An arginine on one of the target's helices stands out at this site, within reach of both a tyrosine and an aspartate of the binder. The target is an HTH dtxR-type domain-containing protein from Thermoprotei, and the binder is a 126-residue nanobody. Every structure and outcome here is computed, not measured.

Target: MEKHVLTVTIDLNALAHRLIGSKKQYIRPQELAYELSISVRSAGKLLSRLAKMGYVEKWSKNLYRIKH

Starting binder: QVQLQESGGGLVQAGGSLRLSCAASGNISSLYSIGWYRQAPGKERELVASIVGRNGIIYADSVKGRFTISRDNAKNTVYLQMNSLKPEDTAVYYCAASNRVTITPSGDVTDVIDYWGQGTQVTVSS

The two are predicted to dock like this:
Amino acid sequence: MEKHVLTVTIDLNALAHRLIGSKKQYIRPQELAYELSISVRSAGKLLSRLAKMGYVEKWSKNLYRIKH
Amino acid sequence: QVQLQESGGGLVQAGGSLRLSCAASGNISSLYSIGWYRQAPGKERELVASIVGRNGIIYADSVKGRFTISRDNAKNTVYLQMNSLKPEDTAVYYCAASNRVTITPSGDVTDVIDYWGQGTQVTVSS
Repeated sequence: MEKHVLTVTIDLNALAHRLIGSKKQYIRPQELAYELSISVRSAGKLLSRLAKMGYVEKWSKNLYRIKH
Repeated sequence: QVQLQESGGGLVQAGGSLRLSCAASGNISSLYSIGWYRQAPGKERELVASIVGRNGIIYADSVKGRFTISRDNAKNTVYLQMNSLKPEDTAVYYCAASNRVTITPSGDVTDVIDYWGQGTQVTVSS
């Protein structure tokens, strides 16, 4: 059985626009993971990056507020 | 297609100041970050300062309090004001920009520097 190692590249501006353009007030790492078909760990790291960029803020454990 | 052009490097005595400029042109609306890296002789290229997203700013610990990054949106230009310069700041300074990150199977998120300028030399003499 052969294992495949996949690396994906994400356009952060496109992602940020999608989040800001949504009607959602909050997003969880689990929701982002589902939407992007990535692990929850990766989604959490992405949300942390988006927070540094000023597009979200960590509101509580496992919850980010989208900064419209 | 983005083009980055640095200017403002030169020779300066320790304690002095320089301001670097990076003029960006082309399809710059796709960028999420633009900033400065430097490479000293015998060392790896390292982050100095970067503007990320709307209002995020990152500095390397070695330059905090001495360097200031800023942006003039009307001119599509990013500046690095370098004060209290030390001989250790001697390096080639590169403007760098990104619109992407890479996610590995292990979950690591890393920046992809999509565009580099040609570099400008900064030399700080004692």

Numbering is sequential along each chain and follows no antibody scheme. In the binder's CDR3, Asn99, Val101 and Ile103 pair backbone to backbone with target Leu12, Ile10 and Val8, running along a strand. Binder Asp108 and Asp111 form salt bridges with the target's helical Lys45 and Arg49. CDR1 reaches that arginine through Tyr32, while CDR2 lies over target Lys52 and Met53. Each variant is made from, and compared with, the parent, meaning the best design so far.

With V101W/I103V in place, the binder is predicted to bind worse. In the parent, Val101 rests on target Leu12, and Ile103 on target Val8 and Ile10. The variant cannot be placed reliably. Tryptophan may crowd the paired strands, though its effect is not isolated.

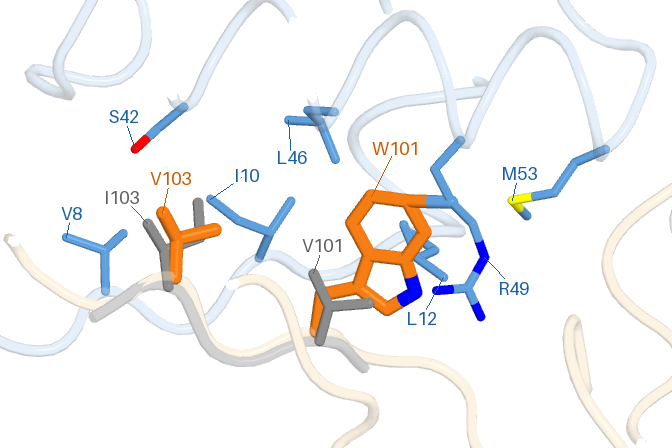
V101W/I103V near target Val8, Ile10 and Leu12, with old side chains gray, new ones orange and target residues blue. In every panel, a dashed line is a polar contact in that particular model; the text goes by what most predictions agree on, which may be fewer bonds.

Carrying V52I/V109T, the binder is expected to bind about as before, so the parent stays. The larger Ile52 adds contact with target Arg49, while the more polar Thr109 leaves target Leu46 and only grazes Lys45. Gains and losses may offset each other.

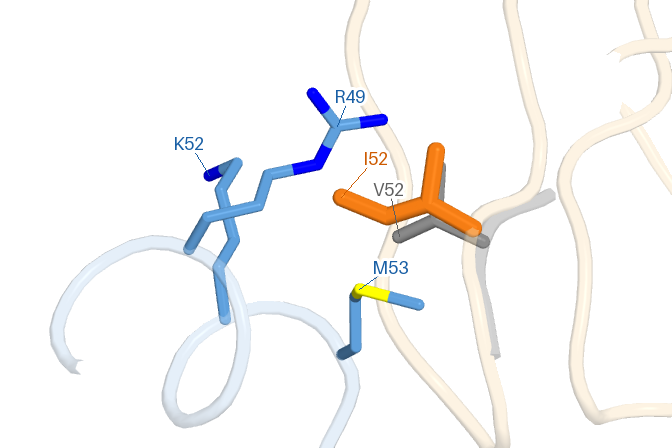
V52I beside target Arg49, Lys52 and Met53.

With S30T/V109S, predicted binding suffers. The parent's Ser30 bonds to target Asn13 through its backbone, and its Val109 lies against target Lys45 and Leu46. Serine offers that helix less nonpolar surface, a possible cause, but no dependable model of the complex emerges.

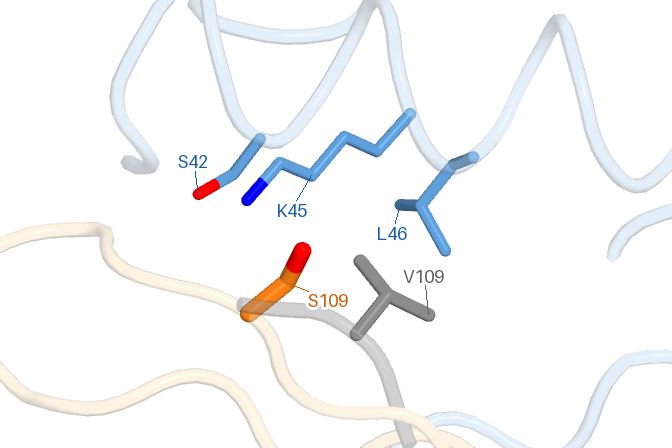
V109S beside target Ser42, Lys45 and Leu46.

The complex bearing R100G/T102Y/S106G is modelled as looser than the parent's. Binder Arg100 and Thr102 originally cover target Thr9 and Thr7, and binder Ser106 skims target Arg41. The new contacts are uncertain, but the glycines could make CDR3 too flexible to pair well.

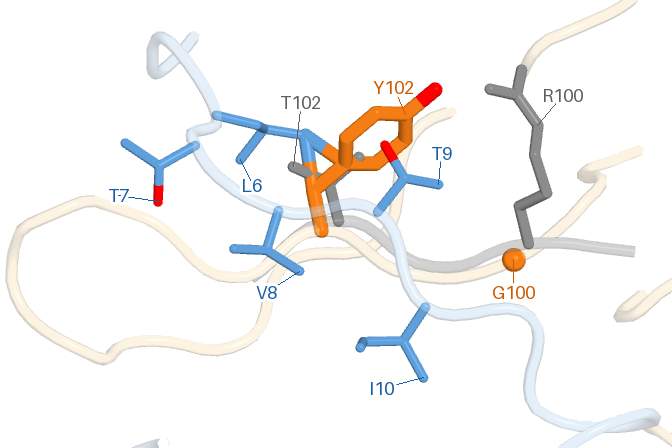
R100G/T102Y along the target from Leu6 to Ile10.

The Y32F/T104I variant is predicted to engage about as strongly as the parent and is not kept. Without its hydroxyl, binder Phe32 loses the hydrogen bond to target Arg49 yet still covers Leu12 and Met53. Binder Ile104 remains peripheral, and Asp108 gains a salt bridge to target Arg41. The hydroxyl appears dispensable in this combination.

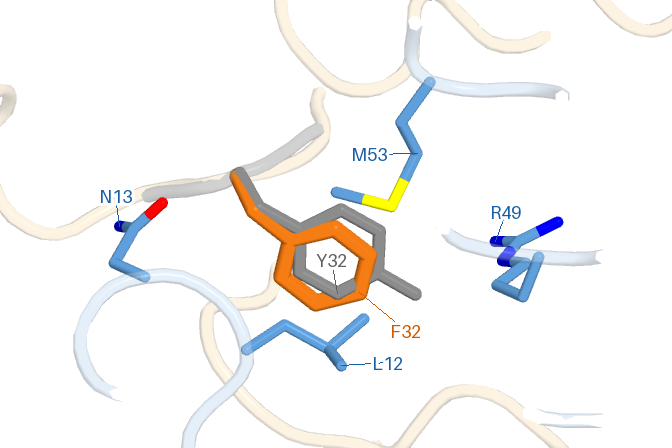
Y32F among target Leu12, Asn13, Arg49 and Met53.

With I58T/V101P/I103L in place, the binder is expected to bind far worse. The parent's Ile58 touches target Lys52, and its Val101 and Ile103 pair with the target strand. Proline has no backbone NH and plausibly breaks the pairing at target Ile10, although there is no reliable structure to confirm this.

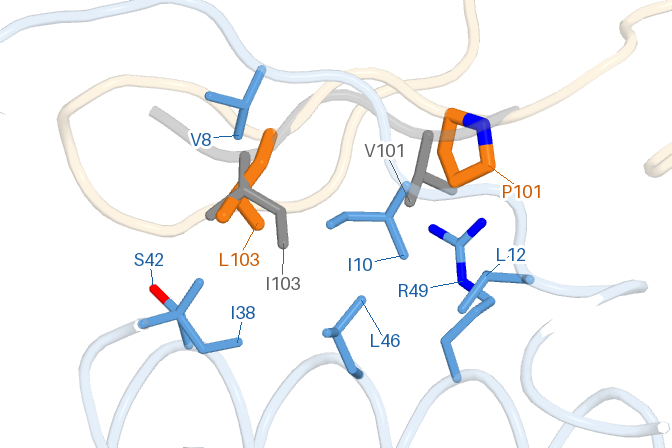
V101P/I103L facing target Val8, Ile10 and Leu12.

Given I103L/S106A, the binder is predicted to bind much as before, and the parent stands. Leu103 keeps the backbone bond to target Val8 and the packing on Ile10, while its other side-chain contact moves from Val8 to Ile38. Binder Ala106 bonds through its backbone to target Arg41. Leucine alone is therefore an unlikely cause of the preceding large drop.

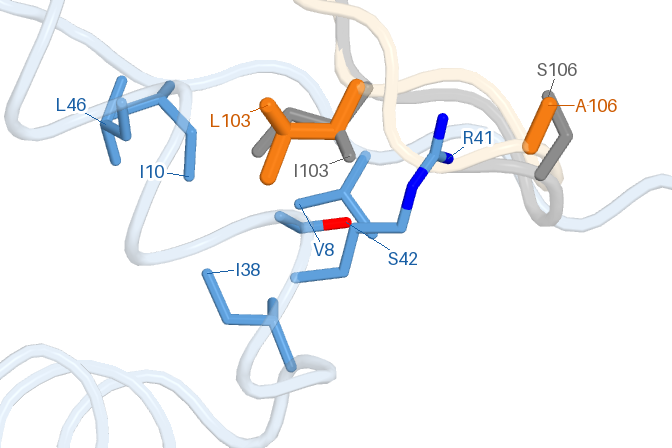
I103L/S106A with target Val8, Ile10, Ile38 and Arg41.

For G53Y/N99L, computed binding suffers. The parent's Gly53 sits close to target Met53 and Tyr55, and its Asn99 pairs with target Leu12. Added bulk or lost polarity could be responsible, but the variant's placement is too uncertain to tell.

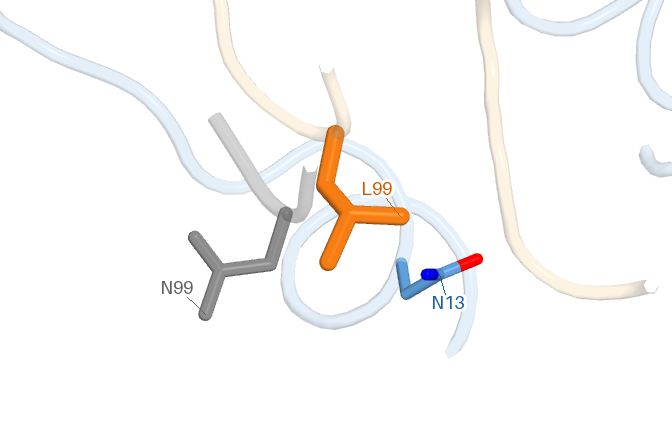
N99L beside target Asn13.

The complex bearing T102N/I103V is predicted to be tighter, and this variant becomes the parent. Asn102 still rests on target Thr7, and its longer polar side chain adds a hydrogen bond to Thr9. Binder Val103 keeps its backbone bond to target Val8 and now packs against Ile10 and Ser42. The added bond may help, but neither change is tested alone.

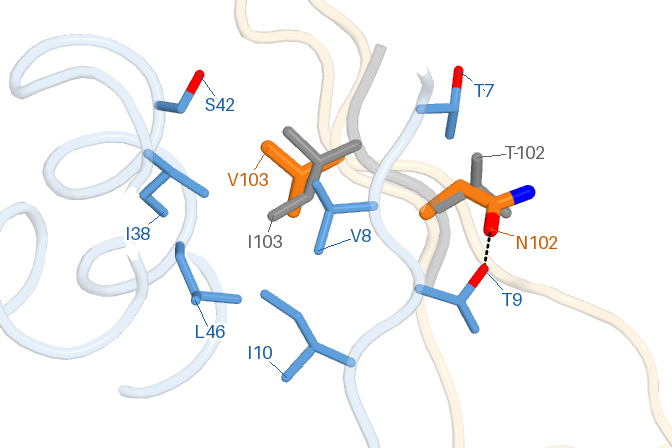
T102N/I103V with target Thr7, Val8, Thr9, Ile10 and Ser42.

The R54G/G56E/R100A variant is modelled as engaging less strongly. Binder Glu56 gains a salt bridge to target Lys52, but position 54 loses its bonds to the backbone of target Met53, Gly54 and Lys67, along with its packing on Tyr55. Binder Ala100 only brushes target Thr9, which the arginine covers in the parent. The losses seem to outweigh the new charge pair.

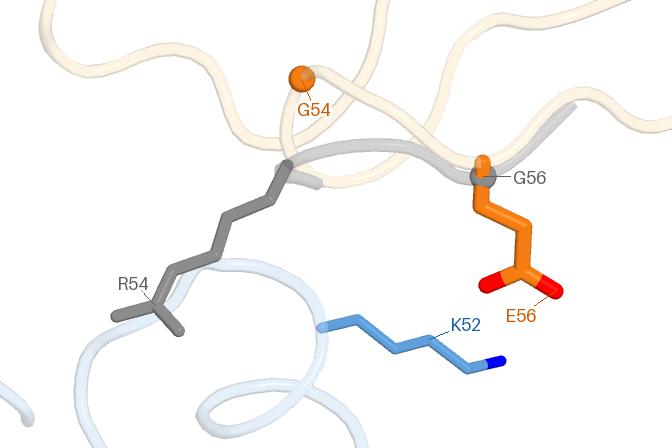
R54G/G56E near target Lys52, with the old binder laid onto the new pose.

With G53F/R54V/N102T in place, predicted binding is far worse. The changes remove the asparagine that bonds to target Thr9 and the arginine that reaches target Tyr55 and Lys67, while adding a ring near target Met53. The variant finds no trustworthy position, so these effects cannot be separated.

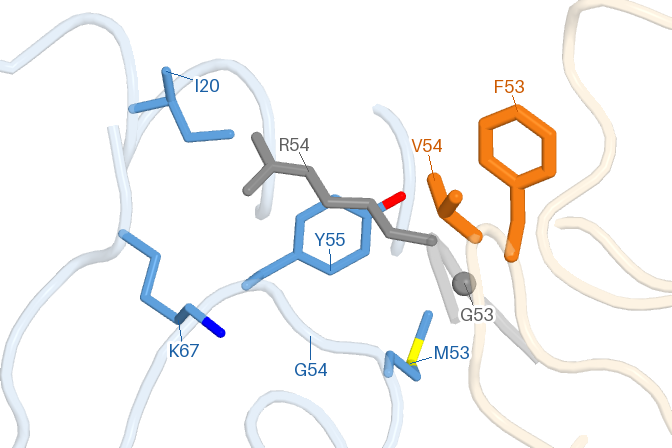
G53F/R54V laid onto the parent's pose, near target Met53, Tyr55 and Lys67.

Carrying V103L/P105Y, the binder is expected to bind less readily. The parent's Val103 contacts target Ile10 and Ser42, and its Pro105 lies on target Val5 and Leu6. The new contacts are unresolved. Since leucine is tolerated in I103L/S106A, suspicion leans toward the bulky tyrosine.

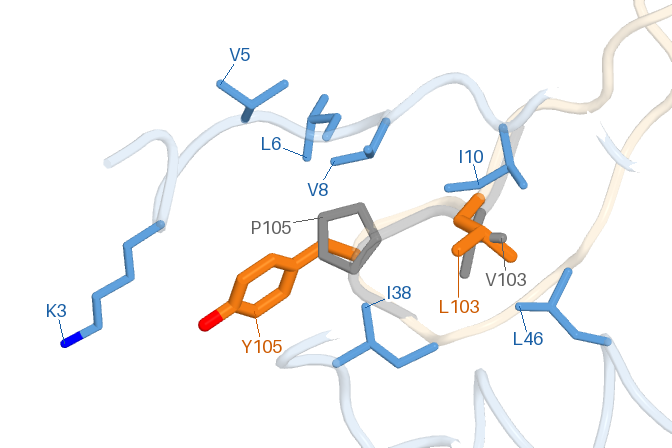
V103L/P105Y near target Val5, Leu6, Val8 and Ile10.

With R54A/T104Y, predicted binding improves greatly, and both changes carry forward. Ala54 gives up the arginine's contacts and pairs its backbone with target Lys52 instead of Met53. Binder Tyr104 lies against target Thr7, which threonine hardly reaches. Elsewhere, binder Asn99 gains hydrogen bonds to target Asp11 and Asn13, and binder Tyr32 settles against target Arg49. This suggests a reseating of the interface, to which either change could contribute.

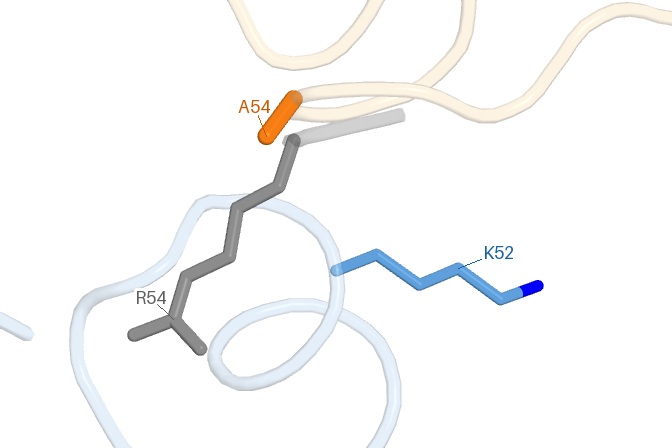
R54A beside target Lys52, with the old binder laid onto the new pose.

The complex bearing N99T/D108Y is computed to be far looser. Thr99 keeps the backbone pairing with target Leu12 but loses the bonds to Asp11 and Asn13. The binder's uncharged Tyr108 cannot form the parent's salt bridges to target Arg41 and Lys45, and binder Ser106 also lets go of Arg41. Either set of polar losses could explain the drop.

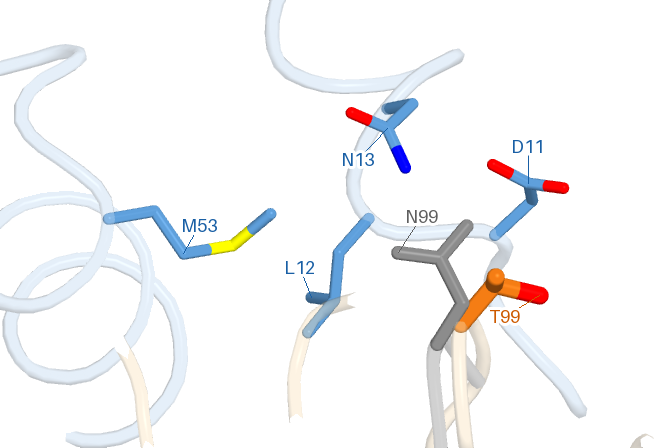
N99T with target Asp11, Leu12 and Asn13.

The N102I/D108W/D111I variant is predicted to engage far less strongly. Hydrophobic side chains replace the binder's hydrogen-bond partner for target Thr9 and its acidic partners for Arg41, Lys45 and Arg49. No credible complex results, plausibly because this basic helix is left without matching charges.

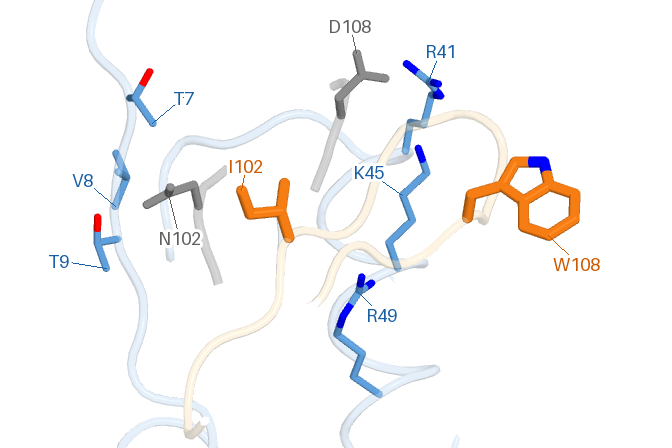
N102I/D108W laid onto the parent's pose, near target Thr7, Thr9, Arg41 and Lys45.

With L31F/I58V/P105R in place, the binder is predicted to bind better and becomes the parent. Arg105 keeps proline's contact with target Val5 and adds backbone hydrogen bonds with Val5 and Thr7. Binder Val103 also pairs with target Thr7, though it leaves Ile10 and Leu46. Replacing proline frees a backbone NH, which may extend the strand pairing. Binder positions 31 and 58 make little or no contact before or after, but a contribution from them is not excluded.

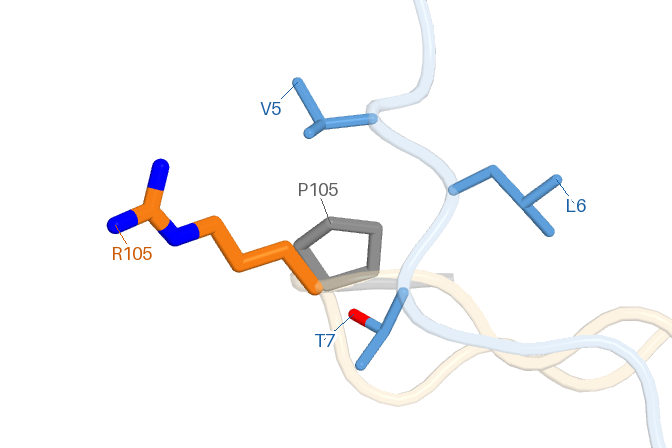
P105R along target Val5, Leu6 and Thr7.

Given G53Y/G107A, the binder is expected to bind far less readily. Tyr53 gains packing on target Lys52, and Ala107 on target Arg41. However, position 107 loses its backbone bond to target Ser42, and binder Ser106 and Asp108 lose their bonds to Arg41. Even a methyl group may disturb this turn, although G53Y, also present in an earlier setback, may share the blame.

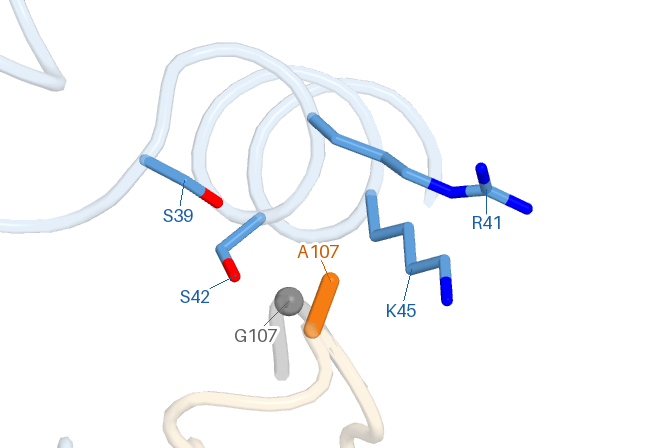
G107A against target Ser39, Arg41, Ser42 and Lys45.

For R100L/G107R, modelled binding suffers badly. Leu100 retains contact with target Thr9 and Asp11 but loses Ile10. Binder Arg107 lies against target Ser39 and Arg41 and no longer bonds to Ser42. Binder Asp108 loses its salt bridges to target Arg41 and Lys45, and binder Ser106 its bond to Arg41. Bulk and positive charge probably push the turn off this basic surface.

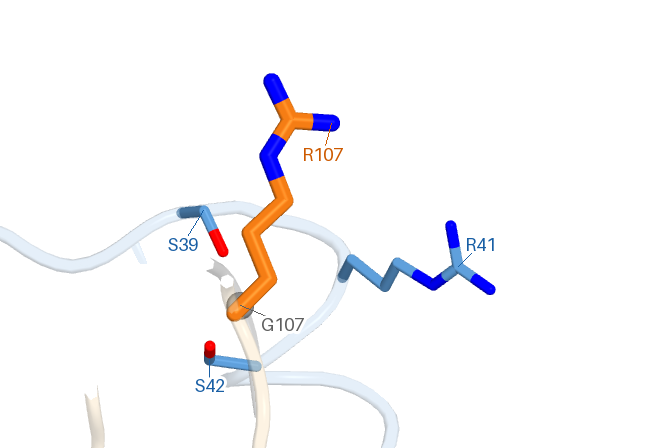
G107R against target Ser39, Arg41 and Ser42.

The best design overall carries L31F/R54A/I58V/T102N/I103V/T104Y/P105R. It is predicted to bind far better than the start, and its interface is modelled with confidence.

Final binder: QVQLQESGGGLVQAGGSLRLSCAASGNISSFYSIGWYRQAPGKERELVASIVGANGIVYADSVKGRFTISRDNAKNTVYLQMNSLKPEDTAVYYCAASNRVNVYRSGDVTDVIDYWGQGTQVTVSS

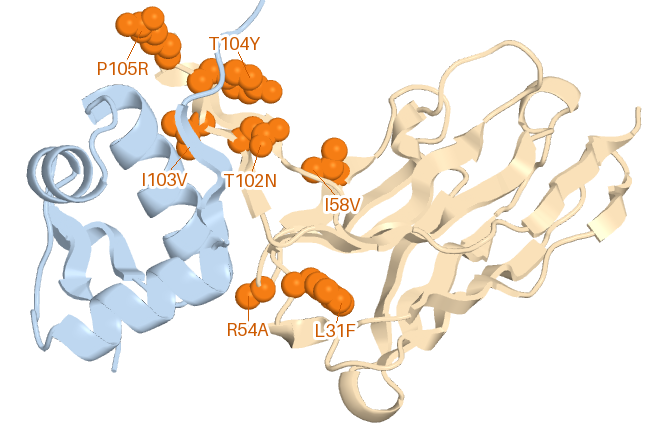
The final complex, with the target pale blue, the binder pale orange and side chains that differ from the start as orange spheres.

The predictions favor a CDR3 whose backbone pairs with the target from Val5 to Leu12. Along that stretch of the binder, they favor hydrogen-bonding asparagines at 99 and 102, compact aliphatic side chains at 101 and 103, a long side chain such as arginine at 100, tyrosine at 104 and arginine at 105. A free backbone NH at 105 may help but is no guarantee, given the tyrosine variant. Against the target's basic helix, they favor glycine at binder position 107, valine at 109, and aspartates at 108 and 111 to meet target Arg41, Lys45 and Arg49. Outside CDR3, an aromatic ring at 32 covers target Leu12 and Met53, and alanine suits position 54.

Because every variant combines changes, these preferences are inferences. The predictions disfavor variants that put proline or tryptophan at 101, add glycines to CDR3, place an aromatic ring at 53, give position 107 a side chain, or trade the asparagines and aspartates for hydrophobic residues.